# Reading a Minibinder Interface, Change by Change

The target is a SnoaL-like domain-containing protein from Actinomycetes, or possibly one domain of it: MSLTYQQQYVLDGLAGRAAILNLDARHNRLYSDGDLVGWITTFRHSGATYVRSGESFNDLRTAFDGGGGLRLVTVDHEIVVDGVDATQKCVALLLRDNQLQASGTFTDRLVYERGGWYFTSRALEWDHATRESALSV

The starting design is a 94-residue minibinder: SEEEKLEALEERVIEKLKDNPDVAFTVLVGIVRAMNRGLTVDQTAVLIDYLLDNGVLGLTEDQFFDVEEAFVEAVLAGEPVDIKAIVEKVKANN

Predicted structure:
């Protein structure tokens, strides 16, 4: 018994959401570990952009500000999957020594290609920051 | 160990491409991407060592990743892999 088109579309969307949550987890771990090369692999290999508090980066190597004792956590992921495209909005928390340094929002676009999901853009807007985080941002 | 093999592969890339740091960086990203797709270090090294000795500097960044994807797809499908043919096809397509 084959699935209907609508049933298959729903199942593909659920699988996409699960894979994107795993991508988020990997992104956050690699950021926290200070692993630039690994962090870049969570993005599409070309054409990906990063925006941080209004500053745009087309070279992810210059955008990367991870490691250094920082721990990035994201929560409240709102993900919409539409075929090979997706959008995400989530809360970002930045910690050092288990103390909140900043909180904000990622607004993301993603693509499925070459066997995986990748960020094509991440826009981070910090809403609240400490003195130390303000120097990083 | 797999970790020791990975470190050795990464060291070969850095040494062979020491005069081309942007290309070395691209290749290091490629290694991690291939392994994220499920290739072993040994499988990944087949591609990377071939390219290091056979014209990786003649590939654009996009061409490198197109070659890598064709290689990864063939390996995961269990298909025979002809890296020279993949490279020739990718370069012909621009």
């Amino acid at each position: 018994m084959s699935l209907t088109y609508q049933q298959q579309y729903v199942l593909d969307g659920l699988a996409g959401r699960a894979a994107i949550l795993n991508l988020d987890a990997r992104h956050n771990r690699l950021y926290s570990d200070g692993d630039l090369v690994g962090w870049i692999t969570t993005f599409r290999h070309s054409g990906a952009t990063y925006v941080r508090s209004g500053e745009s980066f087309n070279d992810l190597r210059t955008a990367f500000d991870g490691g250094g004792g920082l721990r990035l956590v994201t929560v409240d992921h709102e993900i919409v999957v539409d075929g090979v495209d997706a959008t995400q909005k989530c809360v970002a928390l930045l910690l050092r020594d288990n103390q909140l340094q900043a909180s904000g929002t990622f607004t993301d676009r993603l693509v499925y290609e070459r066997g995986g999901w990748y960020f094509t853009s991440r826009a981070l807007e910090w809403d609240h920051a400490t003195r130390e985080s303000a120097l990083s941002v | 160990s797999e970790e020791e093999k990975l470190e050795a592969l990464e060291e070969r890339v850095i040494e062979k491409l020491k005069d081309n740091p942007d290309v070395a960086f691209t290749v290091l990203v490629g290694i991690v991407r291939a392994m994220n797709r499920g290739l072993t270090v040994d499988q990944t090294a087949v591609l990377i060592d071939y390219l290091l000795d056979n014209g990786v500097l003649g590939l654009t960044e996009d061409q490198f990743f197109d070659v890598e994807e064709a290689f990864v797809e063939a390996v995961l499908a269990g298909e025979p892999v002809d890296i020279k043919a993949i490279v020739e096809k990718v370069k012909a397509n621009n």

The site on the target includes helical residues R26, L36, V37, G38, I40, T41 and R61, strand residue Y118, and loop residues F43, H45, S46, R114 and G115. The binder meets it with helices 2 and 4.

Every structure and binding effect here is computed rather than measured. Each variant is built from and compared with the reference, the best design so far.

## 1. R33->K + N36->S

Problem: On binder helix 2, R33 packs against target T41 and Y118 and hydrogen-bonds to the F43 backbone, while N36 hydrogen-bonds to T41. Does R33->K + N36->S do anything to binding?

Solution: Yes, predicted binding weakens sharply. No reliable pose emerges. Both new side chains are shorter and may fall short of their partners, but either change could be responsible.

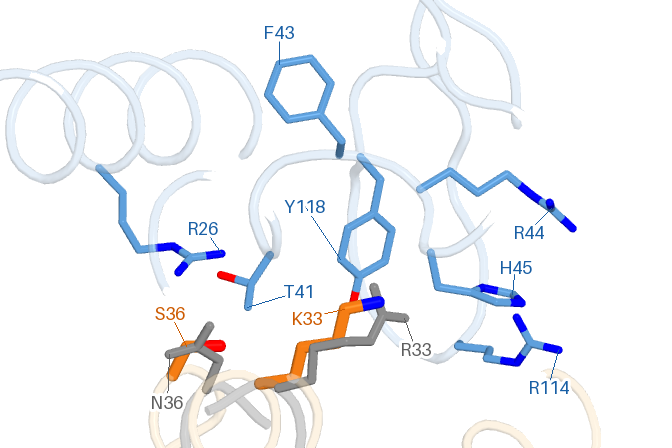
R33->K + N36->S near target T41, F43 and Y118, with old side chains gray, new ones orange and target residues blue. Throughout, dashed lines are the polar contacts of just the one model drawn; some don't hold up in repeat predictions, and the text doesn't count them.

## 2. R33->Y

Problem: Binder R33 lies against target T41 and Y118. Can you tell whether R33->Y alone affects binding?

Solution: It seems to: predicted binding improves greatly, and this becomes the reference. Y33 keeps the arginine's contacts, adds packing against target H45 and hydrogen-bonds to that residue's backbone. A broad, rigid ring probably fills this spot better than a flexible charged chain.

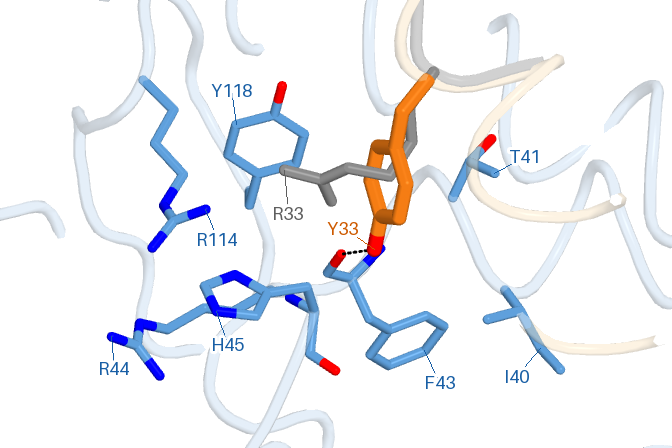
R33->Y among target T41, F43, H45 and Y118.

## 3. F25->W + F65->L

Problem: Binder F25, on helix 2, rests on target L36, V37, I40 and R61. F65, on helix 4, rests on target H45, its backbone hydrogen-bonded to R114. Weaker or stronger with F25->W + F65->L?

Solution: Much weaker, by prediction, with no convincing pose. Tryptophan may be too bulky, or leucine a poor substitute for a flat ring.

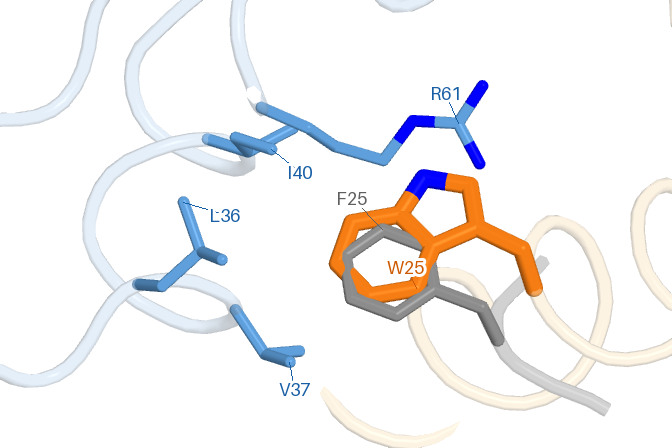
F25->W beside target L36, V37, I40 and R61.

## 4. I14->E + F71->Y

Problem: Neither I14 on binder helix 1 nor F71 on helix 4 steadily touches the target. Does I14->E + F71->Y matter at all?

Solution: Yes, predicted binding strengthens, and the reference takes on both changes. The new, more polar residues also make no steady target contact, so the interface contacts don't explain the gain.

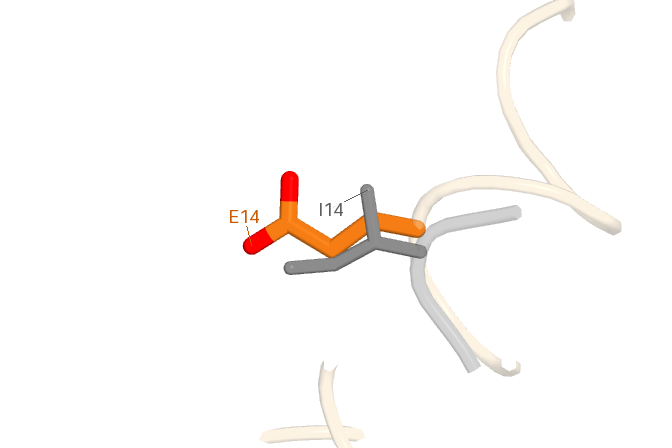
I14->E, with no target residue close enough to draw.

## 5. V32->Y + Y33->H

Problem: On binder helix 2, V32 nestles against target V37 and T41, and Y33 spans T41, H45 and Y118. Can you tell whether V32->Y + Y33->H affects binding?

Solution: It seems to: modelled binding falls steeply. Y32 touches only target V37, and H33 only Y118, without the tyrosine's hydrogen bonds. Both lose T41, perhaps because the ring at 32 crowds the interface or the smaller ring at 33 underfills it.

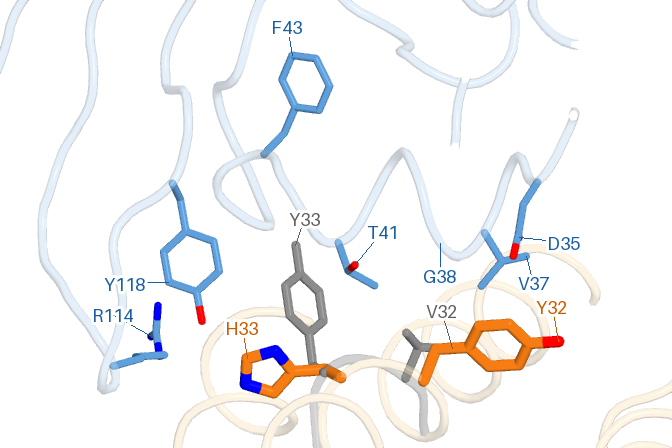
V32->Y + Y33->H near target V37, T41 and Y118.

## 6. E61->L + F65->D

Problem: On binder helix 4, E61 only grazes target H45, while F65 packs against it. Weaker or stronger with E61->L + F65->D?

Solution: Far weaker in the prediction. Yet L61 packs against target H45 and S46, and D65 keeps the phenylalanine's contacts and adds a hydrogen bond to H45. Binder V29 also reaches H45, and D62 bonds to S46. More contacts need not mean a better design: replacing a ring with a partly buried charge may cost more than they return.

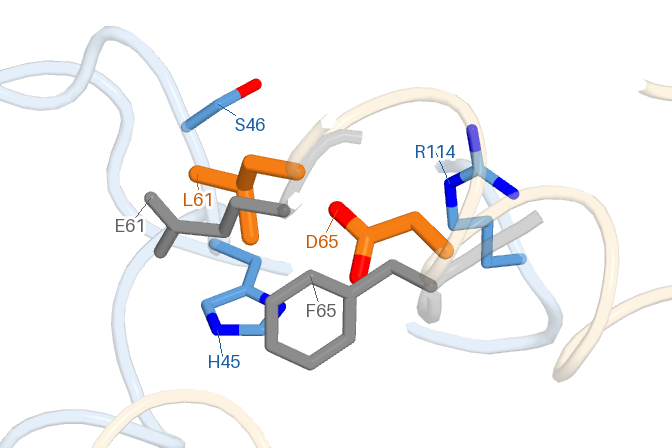
E61->L + F65->D by target H45, S46 and R114.

## 7. M35->Q

Problem: M35 sits on binder helix 2 without a lasting target contact. Does M35->Q do anything to binding?

Solution: Not really, it is predicted to be neutral, and the reference stays. Q35 makes no steady contact either, which may be why a polar side chain is tolerated.

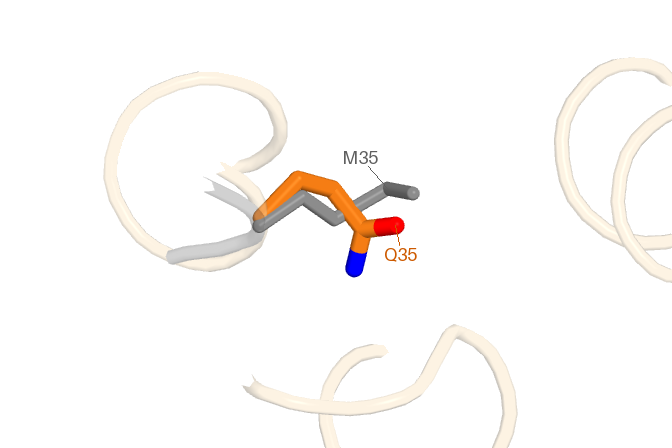
M35->Q, with no target residue within drawing range.

## 8. E69->Y

Problem: E69, on binder helix 4, lies against target R114. Can you tell whether E69->Y affects binding?

Solution: It seems to: computed binding weakens greatly. Y69 still touches R114, and binder D62 gains a hydrogen bond to target H45, but the bond from binder F65's backbone to R114 disappears. The arginine probably prefers a negative neighbor, and the ring may also disturb its position.

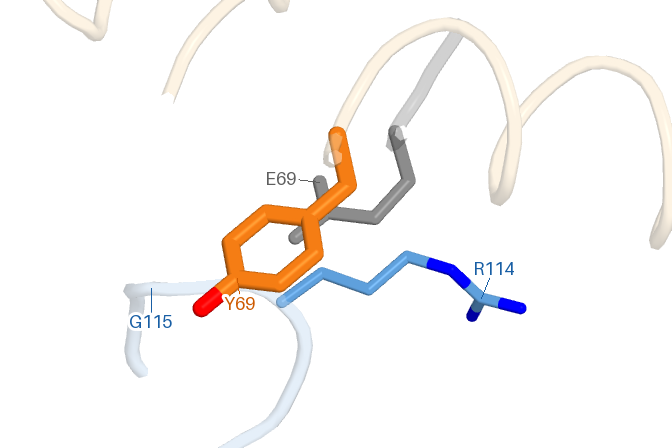
E69->Y next to target R114 and G115.

## 9. F65->R

Problem: Binder F65 lays its ring on target H45 and bonds to R114 through its backbone. Weaker or stronger with F65->R?

Solution: Much weaker, as modelled, with no dependable pose. This lone change shows that the position matters. Losing the ring likely hurts, and a positive charge near target R114 may add repulsion.

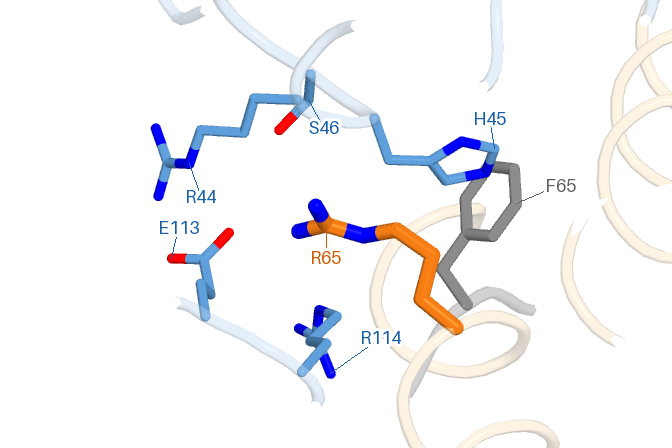
F65->R near target H45, S46 and R114.

## 10. Y33->V + E69->Q

Problem: Binder Y33 bridges target T41, H45 and Y118, and binder E69 leans on target R114. Does Y33->V + E69->Q alter binding?

Solution: Yes, it is predicted to weaken it severely. V33 reaches only T41, while Q69 stays on R114 without a charge. Binder E61 and D62 gain contacts with target H45, and F65 trades its backbone bond to R114 for packing. Binder V29 loses target V37, and N36 its bond to T41. Lost bulk or lost charge could drive this rearrangement.

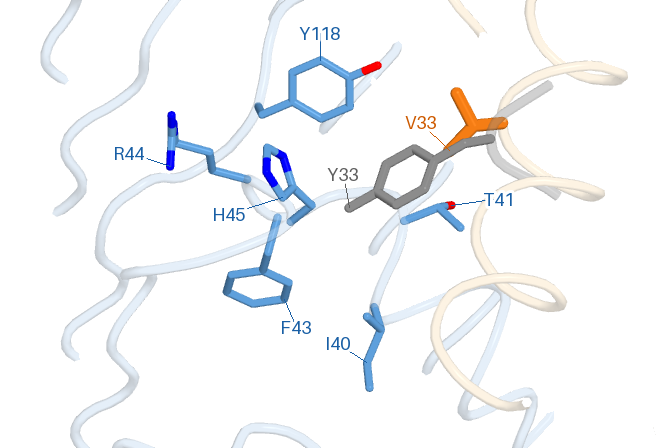
Y33->V among target T41, H45 and Y118.

## 11. F25->M + D62->E

Problem: Binder F25 covers target L36, V37, I40 and R61, while D62 on helix 4 just brushes target H45 and S46. Can you tell whether F25->M + D62->E affects binding?

Solution: It seems to: expected binding drops sharply. E62 hydrogen-bonds to S46, but M25 keeps only V37 and R61, and binder N36 loses its bond to target T41. Poorer coverage of the hydrophobic patch is a plausible cause, though neither change is tested alone.

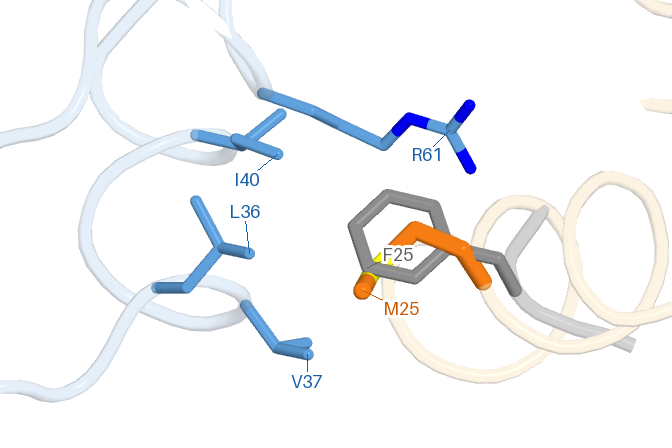
F25->M facing target L36, V37, I40 and R61.

## 12. Y33->T + F65->Q

Problem: Binder Y33 and F65 both press on target H45, with Y33 extending to T41 and Y118. Weaker or stronger with Y33->T + F65->Q?

Solution: Far weaker, the prediction says. T33 merely skims T41, and Q65 stays on H45 but loses the backbone bond to target R114. A new contact between binder L28 and target V37 apparently cannot make up for the missing rings.

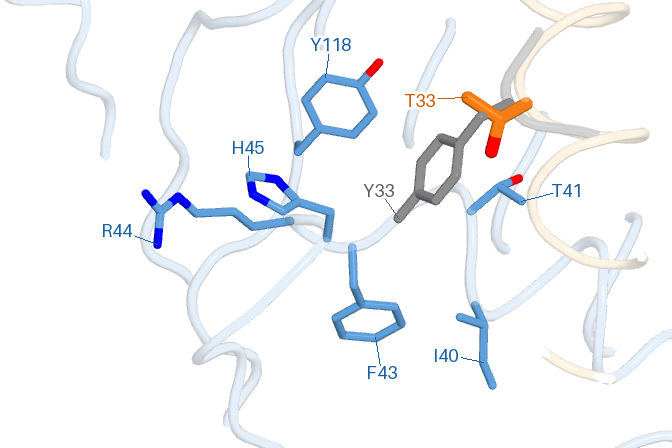
Y33->T near target T41, H45 and Y118.

## 13. E10->K + Y33->F

Problem: E10, on binder helix 1, has no steady target contact. Binder Y33 adds hydrogen bonds with the target F43 and H45 backbones to its ring packing. Does E10->K + Y33->F do anything to binding?

Solution: Yes, predicted binding improves, and both changes enter the reference. F33 still packs against target T41, H45 and Y118 without those bonds, suggesting that the ring is what counts. K10 makes no steady contact, but either change could supply the gain.

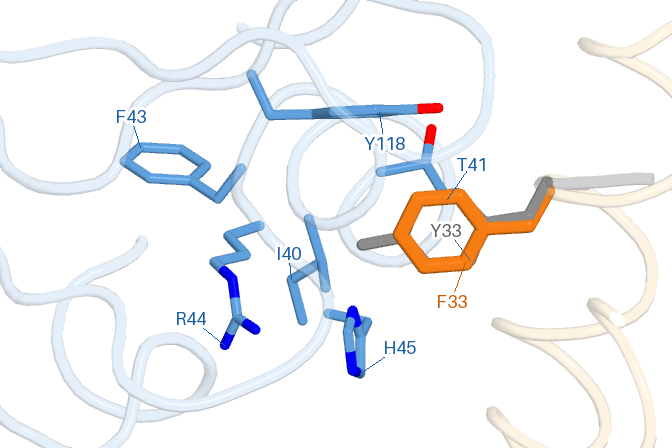
Y33->F with target T41, F43, H45 and Y118.

## 14. F33->Y + T44->V

Problem: Binder F33 sits against target T41, H45 and Y118, while T44 on binder helix 3 has no lasting target contact. Can you tell whether F33->Y + T44->V affects binding?

Solution: It doesn't appear to: predicted binding is about level, so the reference stands. Y33 restores the bonds to the target F43 and H45 backbones, and V44 has no steady contact. Unless the changes offset each other, the hydroxyl adds little, perhaps because its bonds only replace those it would make with water.

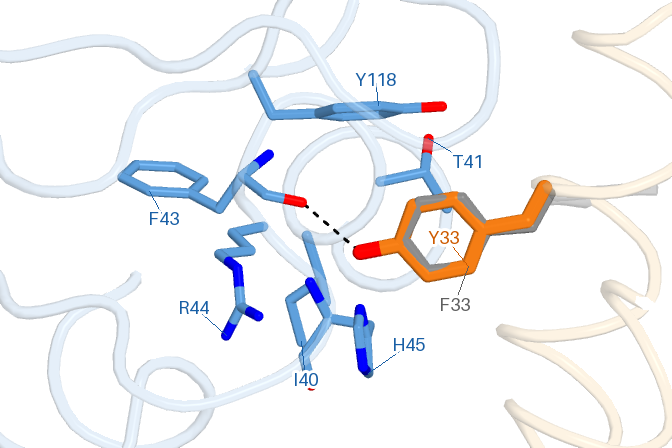
F33->Y beside target T41, F43, H45 and Y118.

## 15. R37->Y

Problem: R37, on binder helix 2, packs against target R114 and hydrogen-bonds to its backbone. Weaker or stronger with R37->Y?

Solution: Much weaker, by computation. Y37 keeps the packing but not the bond. Target R114 also loses its salt bridge with binder D66 and its bond to F65's backbone, forming a salt bridge with binder E69 instead. R37 probably holds this target loop in place for its other partners.

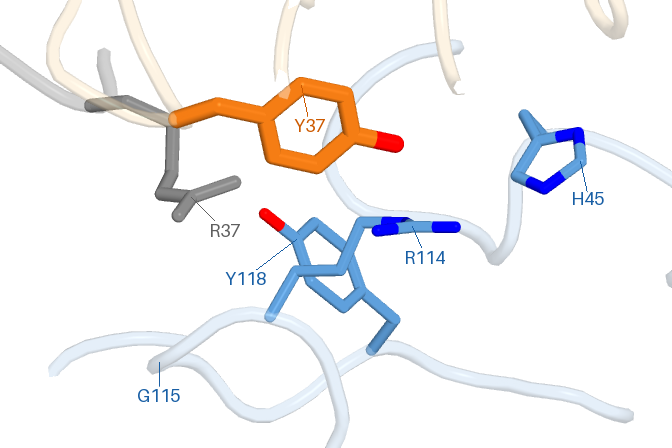
R37->Y near target R114, G115 and Y118.

## 16. F65->Q + E69->R

Problem: Binder F65 rests on target H45, and both its backbone and binder E69 meet target R114. Does F65->Q + E69->R affect binding?

Solution: Yes, predicted binding is far weaker, and no trustworthy pose is found. The variant removes a ring and puts a positive charge by R114, and either could be harmful.

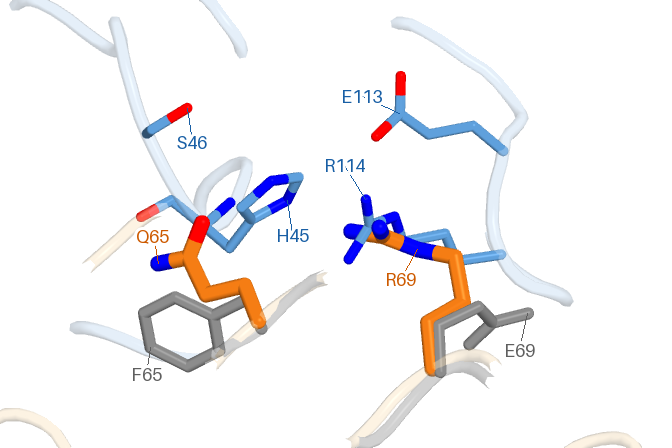
F65->Q + E69->R laid onto the reference's pose, near target H45 and R114.

## What this target wants

The best design is variant 13, carrying E10->K + I14->E + R33->F + F71->Y: SEEEKLEALKERVEEKLKDNPDVAFTVLVGIVFAMNRGLTVDQTAVLIDYLLDNGVLGLTEDQFFDVEEAYVEAVLAGEPVDIKAIVEKVKANN

Its modelled interface is confident, and it is predicted to bind far better than the starting design.

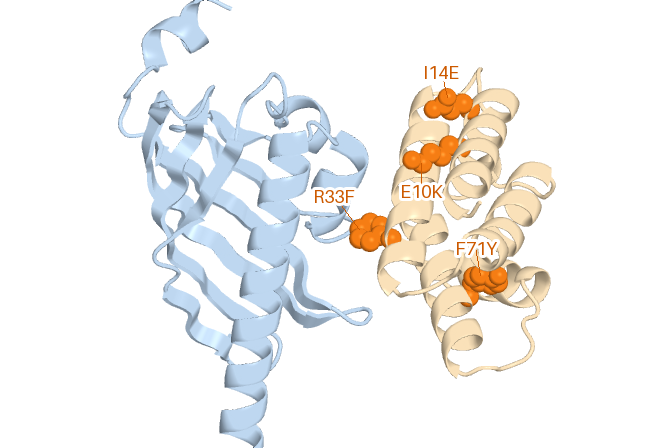
The final complex, target pale blue and binder pale orange, with side chains that differ from the start as orange spheres.

The predictions favor phenylalanine or tyrosine at binder position 33, spanning target T41, H45 and Y118. They also favor keeping binder F25 on the patch around target L36, V37 and I40, and binder F65 on target H45. Compact, hydrophobic V29 and V32 complete the binder's packing against target I40, V37 and T41.

Around target R114, the favored binder residues are R37, which bonds to the backbone, and acidic D66 and E69. Binder D22 pairs with target R61, N36 bonds to target R26 and T41, and D62 to target S46, though these binder positions are never changed alone.

The predictions argue against tyrosine at binder positions 37 or 69 and arginine at 65. On the looser evidence of paired changes, they also discourage small side chains at 33, a bulky one at 32, other replacements for F25 or F65, and giving up the negative charge at 69.